Biochemist: How does a small protein grip a surface that mixes greasy side chains, charges and a strand's polar backbone? That is the problem posed by this site on an Actinomycetes protein containing the ligand binding domain of AsnC/Lrp transcription regulators.

The target sequence is: MEAAGIIRGYRAVVDAAAMGYGFEVLLFATLSRPDAVTEFDAAVAGIPEVIEAQRLFGEPDYLIRVVTADLPSYQHLYESVLVHLPGVRGLNSTIVMKQAVHPRPLPDRPPRAVTTPAAHARRAPA

The starting minibinder, 73 residues long, is: STPSERLFMQFFRQLNFELDRLARTIEFDNFKKAKEAVLELGAENPDEKERMRRLKAKLARVDRLYEEKKRNQ

Predicted starting complex, target first:
């Protein structure tokens, strides 16, 4: 039986504040049109201050994690770069107050699937 | 409104709300971060500058509360 968790790779956990990135914002973006996704993804990938970006079900369309040295640096990045992202209808910037949980390893137990109990007939193996 | 004005309002509302919460919760590390953000938030026009004057007045009141809590343990 394999141990808990399947290793998919390794990542260093870097303290952004120790590296001079002491200001963090969660940027929620909504696109005006579905066909902008490819162009938007490419543009976001080219921004060094973006350390993570995720397309979401529903609205908003994206969650983007941005780090800068300080708040004025974020204001500048916003005005000069973020507002010009292709296809953007709306941007909402939310300051990260603290890390209540820091990035950490996956649980050492496999997740348990929810099974429907009761009278289901099992399919026999062929 | 301009993108810069919208960003200012977003941060102003967040900090204003958070100072009210911190006055009740007394969380020293969180207050330090909020204080830094209030002091760094740039204001470009007269309306934003007036909003910042009021926000900094609130900051001063909450800061005094935190100093008192620190001393009166």
């Amino acid at each position: 039986m394999e141990a808990a968790g399947i290793i998919r790779g390794y990542r260093a956990v870097v303290d952004a504040a120790a590296m001079g990135y002491g200001f963090e914002v969660l940027l929620f973006a909504t696109l005006s049109r579905p066909d902008a996704v490819t162009e938007f993804d490419a543009a976001v990938a080219g921004i060094p201050e973006v350390i993570e970006a995720q397309r979401l079900f529903g609205e908003p369309d994206y969650l983007i994690r941005v780090v800068t040295a300080d708040l004025p640096s974020y204001q500048h990045l916003y005005e000069s770069v973020l507002v010009h992202l292709p296809g953007v209808r709306g941007l909402n910037s939310t300051i990260v107050m603290k890390q209540a949980v820091h990035p950490r390893p996956l649980p050492d137990r496999p997740p348990r699937a929810v099974t429907t109990p009761a009278a289901h007939a099992r399919r026999a193996p062929a | 409104s301009t993108p810069s004005e919208r960003l200012f309002m977003q941060f102003f509302r967040q900090l204003n709300f958070e100072l009210d919460r911190l006055a009740r919760t007394i969380e020293f590390d969180n207050f330090k971060k909020a204080k830094e953000a209030v002091l760094e938030l740039g204001a470009e026009n007269p309306d934003e500058k007036e909003r910042m004057r009021r926000l900094k007045a609130k900051l001063a009141r909450v800061d005094r509360l935190y100093e008192e809590k620190k001393r009166n343990q």

Structural biologist: Every structure and binding outcome here is computed, not measured. Each candidate changes the binder and is compared with the working design, the best so far.

Biochemist: In helix 1, Pro3 touches target Val83 and Glu18 touches target Met97. What's the verdict on Pro3→Asp with Glu18→Asp?

Structural biologist: Unfavourable, with far weaker predicted binding. No reliable bound arrangement emerges. A charge beside valine may be costly, but the changes can't be judged separately.

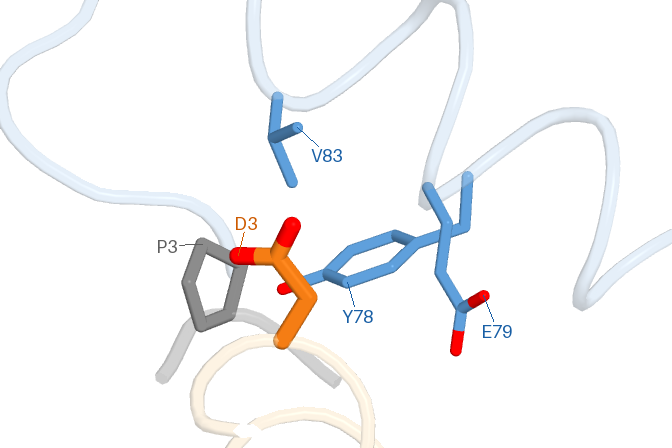
Pro3→Asp near target Tyr78, Glu79 and Val83, with the old side chain gray, the new orange and target residues blue. Here and below, any dashes link polar atoms that lie close in one sampled model; the description keeps to bonds found in a majority of the models.

Biochemist: Gln10, also in helix 1, hydrogen-bonds to the target backbone at Leu91 and Ser93. Characterise the effect of Gln10→His with Pro3→Leu, beside target Val83.

Structural biologist: Predicted binding suffers greatly, and the binder's placement becomes uncertain. Histidine may not reproduce glutamine's bonding geometry, though losing proline could also matter.

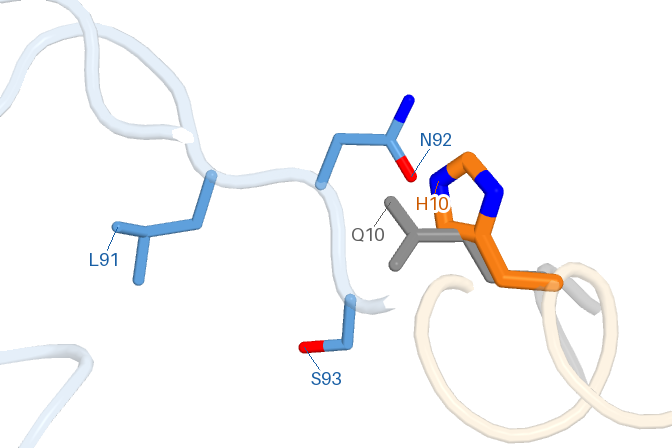
Gln10→His beside target Leu91, Asn92 and Ser93.

Biochemist: On that helix, Leu7 meets target Tyr74, Gln75 and Tyr78, while Phe11 meets target Leu71, Tyr74, Ser93 and Ile95. Where does Leu7→Gly with Phe11→Val stand?

Structural biologist: Far behind the working design in the predictions, without a convincing complex. Shrinking both side chains probably hollows out the hydrophobic interface, and glycine may loosen the helix.

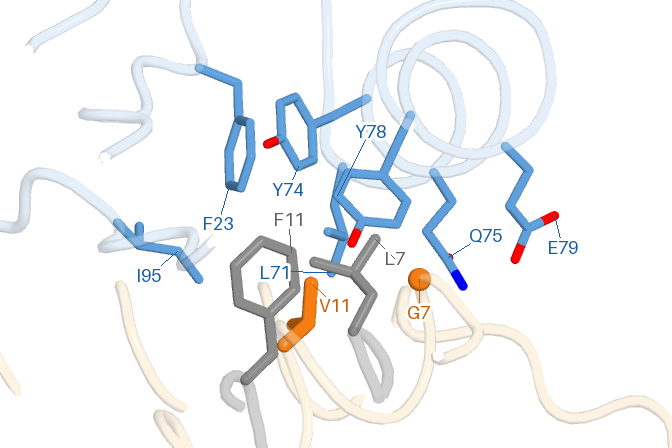
Leu7→Gly and Phe11→Val facing target Leu71, Tyr74, Tyr78 and Ile95.

Biochemist: Leu41, in a binder loop, rests against target Leu71. Summarise the consequence of Leu41→Thr.

Structural biologist: Greatly reduced predicted binding, with no dependable docking. Threonine is probably too short and polar to cover the target's leucine.

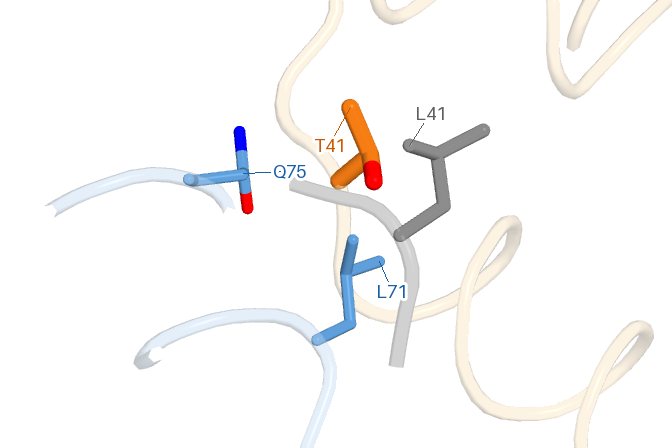
Leu41→Thr beside target Leu71 and Gln75.

Biochemist: Is Leu41→Lys, at that same contact, favourable or unfavourable?

Structural biologist: Strongly unfavourable, as modelled, and the contacts can't be trusted. Lysine has length, but presumably brings charge where a nonpolar surface is needed.

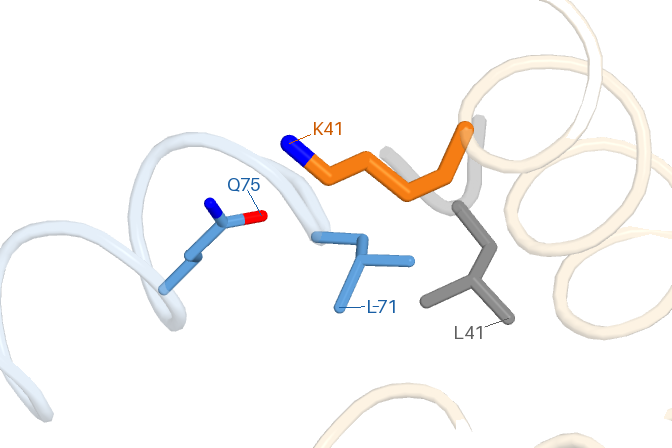
Leu41→Lys beside target Leu71 and Gln75.

Biochemist: Ala34, in helix 2, just grazes target Met97. What's the verdict on Ala34→Tyr?

Structural biologist: Unfavourable, with much weaker predicted binding and no settled placement. There may be no room for a ring here.

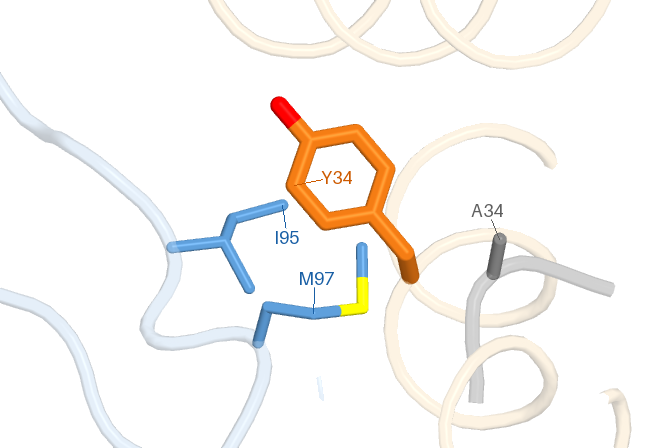
Ala34→Tyr laid onto the earlier design's pose, near target Ile95 and Met97.

Biochemist: Gln14, in helix 1, hydrogen-bonds to the target backbone at Ser93 and Ile95 and touches target Thr94. Characterise Gln14→Ile.

Structural biologist: Predicted binding suffers. Isoleucine keeps the Thr94 contact, but its side chain cannot hydrogen-bond, the likely cost. Elsewhere, binder Asp29 gains a salt bridge to target Lys98, while binder Glu18 and Gly42 lose their contacts.

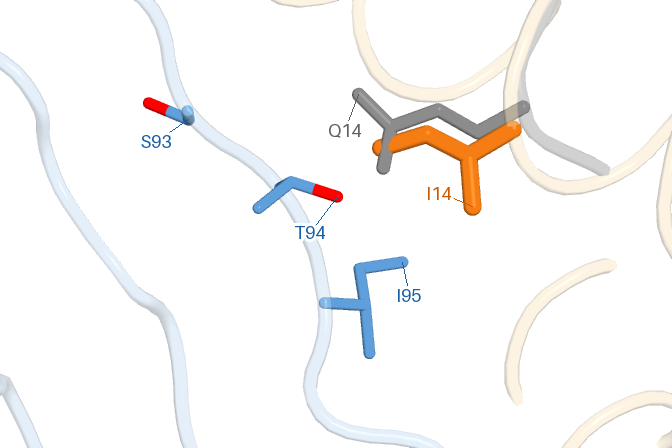
Gln14→Ile against target Ser93, Thr94 and Ile95.

Biochemist: Gln10 bonds to that same strand, and Asn30, in helix 2, touches target Met97. Where does Gln10→Asn with Asn30→Trp stand?

Structural biologist: Behind the working design, by prediction. Asn10 keeps the bond to target Ser93 but loses Leu91. Trp30 lies against target Met97 and Lys98, while binder Glu18 leaves Met97. The shorter amide may be responsible, though it isn't isolated.

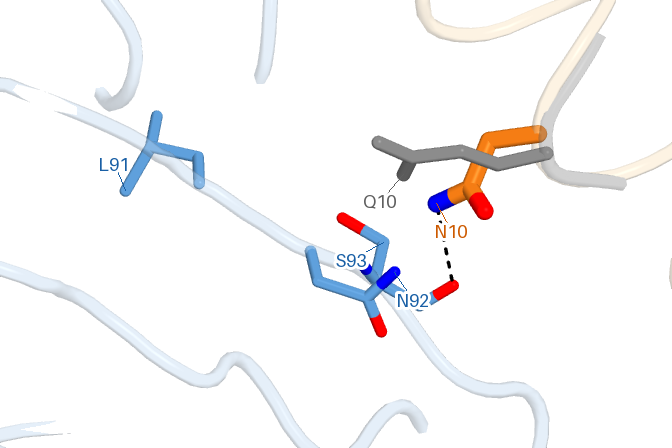
Gln10→Asn beside target Leu91, Asn92 and Ser93.

Biochemist: Ser4, early in helix 1, touches and hydrogen-bonds to target Glu79. Summarise the consequence of Ser4→Tyr.

Structural biologist: Sharply reduced predicted binding, and no credible complex. Tyrosine's hydroxyl probably sits too far out to replace serine's, and its ring may crowd the target helix.

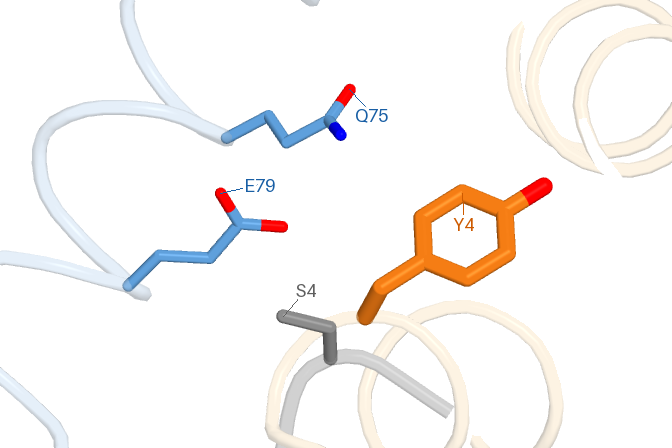
Ser4→Tyr near target Gln75 and Glu79.

Biochemist: Leu7 lies against the target's tyrosines. Glu40, in helix 2, bonds to target Leu71's backbone and touches target Pro72. Is Leu7→Lys with Glu40→Phe favourable or unfavourable?

Structural biologist: Very unfavourable in the predictions, with the binding mode unresolved. Burying a charge or giving up the hydrogen bond could each explain it.

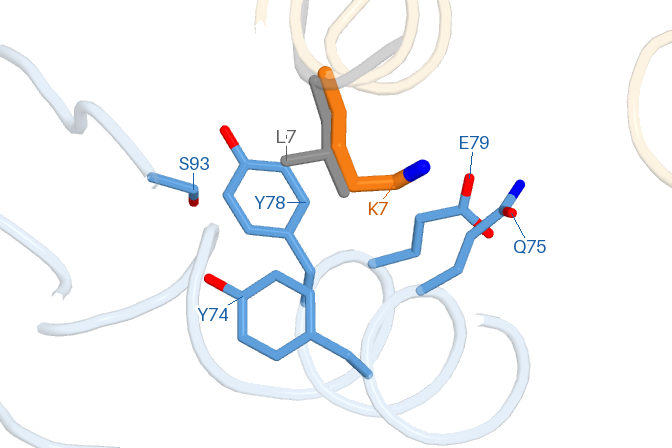
Leu7→Lys among target Tyr74, Gln75 and Tyr78.

Biochemist: Gln14 spans the target backbone from Ser93 to Ile95. What's the verdict on Gln14→Asn?

Structural biologist: Unfavourable, with weaker predicted binding. Asn14 still touches target Thr94 and bonds to Ile95, but misses Ser93. Other contacts shift both ways, with binder Gln10 gaining bonds to target Tyr78 and Ser93. Together with isoleucine, this suggests position 14 needs both an amide and reach.

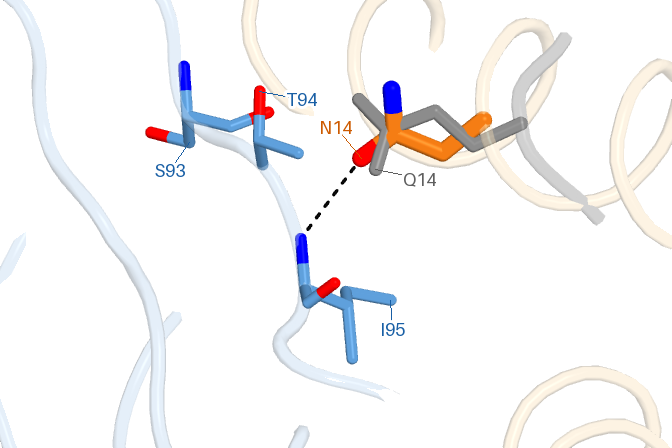
Gln14→Asn against target Ser93, Thr94 and Ile95.

Biochemist: Characterise Leu41→Glu, at the loop's contact with target Leu71.

Structural biologist: Predicted binding suffers badly, leaving no clear interface. Threonine, lysine and glutamate all fare poorly, which points to lost hydrophobic contact more than to any particular charge.

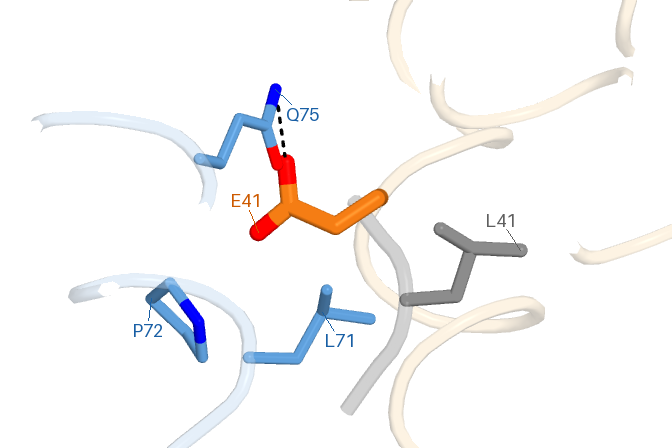
Leu41→Glu near target Leu71, Pro72 and Gln75.

Biochemist: Asn30 touches target Met97. Where does Asn30→Met stand?

Structural biologist: About level with the working design, as computed, so it isn't kept. Met30 reaches target Met97 and Lys98, but binder Glu18 loses Met97, perhaps cancelling any gain.

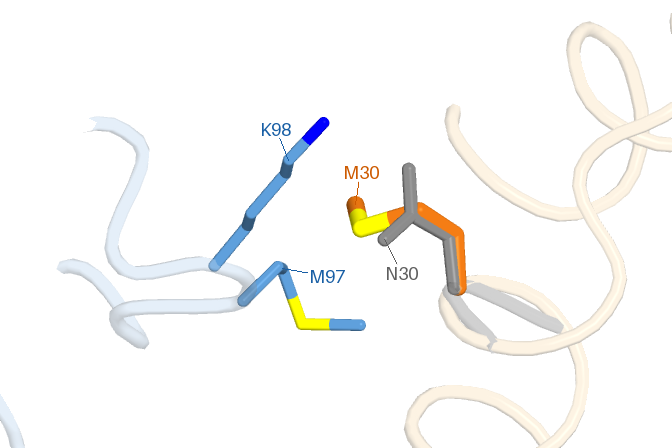
Asn30→Met beside target Met97 and Lys98.

Biochemist: Summarise the consequence of Leu7→His, where leucine meets target Tyr74, Gln75 and Tyr78.

Structural biologist: Reduced predicted binding. Histidine meets the same residues, while contacts elsewhere are both gained and lost. Its polar ring probably suits this aromatic patch less well than leucine does.

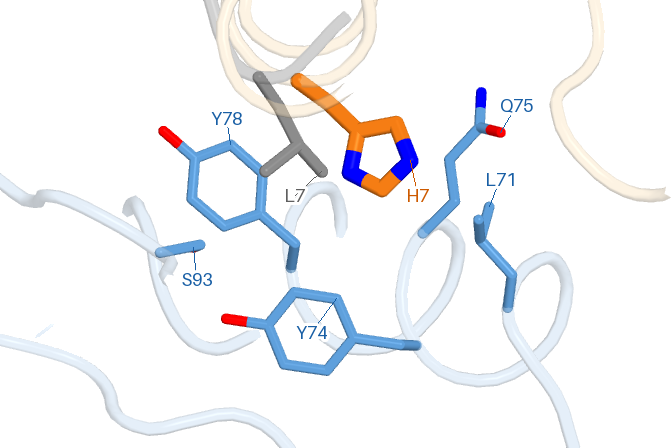
Leu7→His among target Tyr74, Gln75 and Tyr78.

Biochemist: With Leu7 on that patch and Glu18 against target Met97, is Leu7→Ser with Glu18→Arg favourable or unfavourable?

Structural biologist: Heavily unfavourable, by prediction, with no trustworthy placement. That fits a need for nonpolar bulk at position 7, although arginine may contribute.

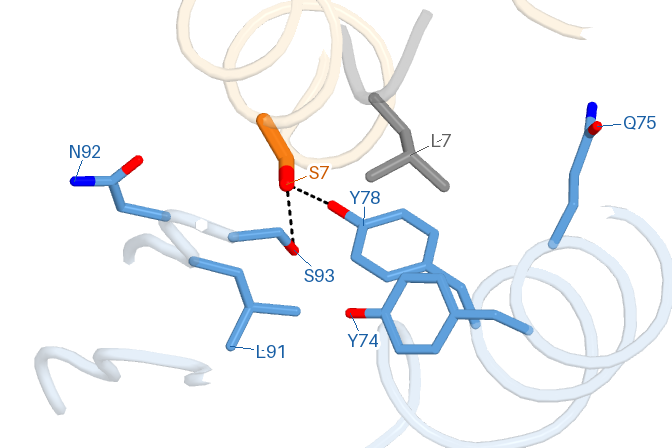
Leu7→Ser facing target Tyr74, Gln75 and Tyr78.

Biochemist: Lys33, in helix 2, leans on target Met97. What's the verdict on Lys33→Val?

Structural biologist: Favourable: predicted binding improves, and this becomes the working design. Valine keeps the Met97 contact. Binder Leu15 now meets target Ile95 and binder Asp29 pairs with target Lys98, though binder Gly42 loses its bond to target Gln75. A compact, uncharged side chain probably suits methionine better, and may ease repulsion from Lys98.

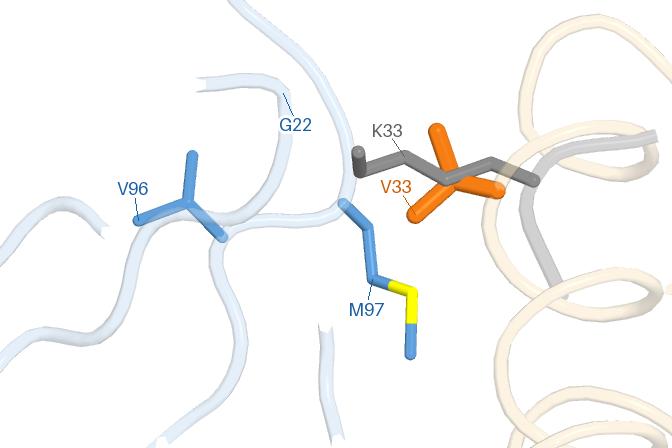
Lys33→Val near target Gly22, Val96 and Met97.

Biochemist: Glu27, in a binder loop, has no lasting target contact, and Asn30 now touches target Met97 and Lys98. Characterise Glu27→Asp with Asn30→Ser.

Structural biologist: Predicted binding improves, and both changes are carried forward. Asp27 lies against target Lys98 and takes over the salt bridge from binder Asp29, while Ser30 only brushes the target. Serine may make room for that pairing, but neither change can take sole credit.

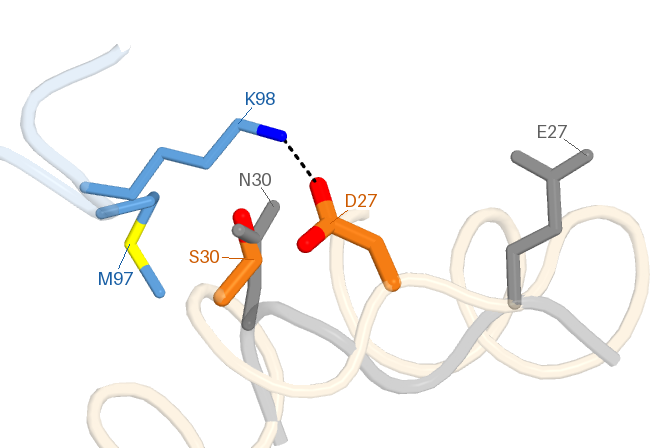
Glu27→Asp and Asn30→Ser beside target Met97 and Lys98.

Biochemist: With Asp27 paired to target Lys98, where does Asp27→Gly stand?

Structural biologist: Far behind the working design, as modelled, with no well-defined complex. Glycine cannot form the bridge, but Glu27 managed without one, so added loop flexibility may also matter.

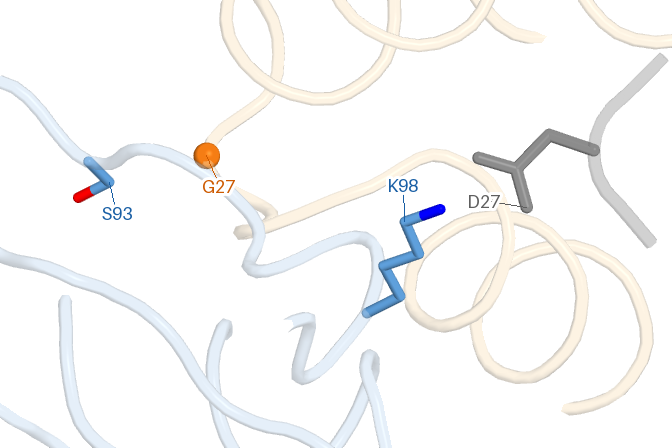
Asp27→Gly laid onto the earlier design's pose, with target Ser93 and Lys98.

Biochemist: Glu36, in helix 2, makes no consistent target contact. Summarise the consequence of Glu36→Arg.

Structural biologist: Enhanced predicted binding, so the change is kept. Arg36 hydrogen-bonds to the target backbone at Gly22 and Ala69, while binder Asp27 loses its packing against target Lys98 but retains the salt bridge. Arginine's long, hydrogen-donating side chain probably reaches carbonyls that glutamate cannot use.

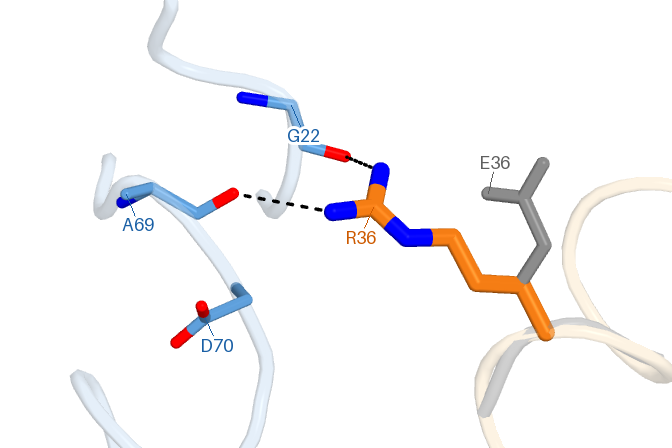
Glu36→Arg near target Gly22, Ala69 and Asp70.

Biochemist: Which design is best overall?

Structural biologist: The one combining Lys33→Val, Glu27→Asp, Asn30→Ser and Glu36→Arg. It is predicted to bind far better than the start, with a confidently modelled interface.

Its sequence is: STPSERLFMQFFRQLNFELDRLARTIDFDSFKVAKRAVLELGAENPDEKERMRRLKAKLARVDRLYEEKKRNQ

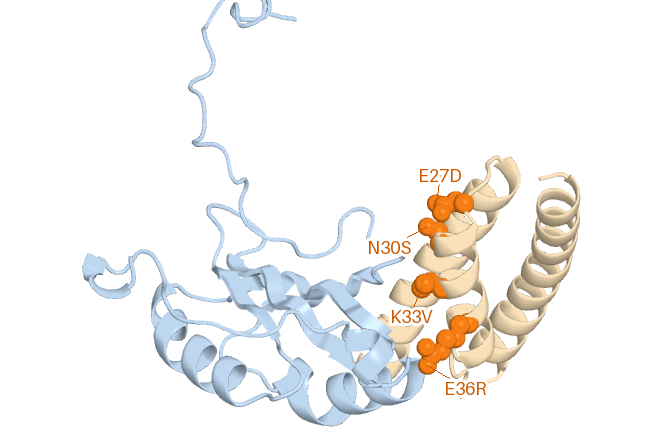
The whole final complex, with the target pale blue, the binder pale orange and side chains that differ from the start as orange spheres.

Biochemist: So what does this target want from a binder?

Structural biologist: The predictions favour a hydrophobic centre, with binder Leu7 against target Tyr74 and Tyr78, and binder Leu41 on target Leu71. Binder Phe11 probably belongs there too, though it is never changed alone. Alongside, they favour long amides bonding to the target strand's backbone, at binder Gln14 and probably Gln10.

Around the rim, they favour a small hydroxyl at binder position 4 for target Glu79, valine at 33 for target Met97, aspartate at 27, accompanied by serine at 30, for target Lys98, and arginine at 36 for the backbone of the target's loops. They argue against polar or charged replacements at 7 and 41, shorter or nonpolar side chains at 14, bulky rings at 4 and 34, and glycine at 27.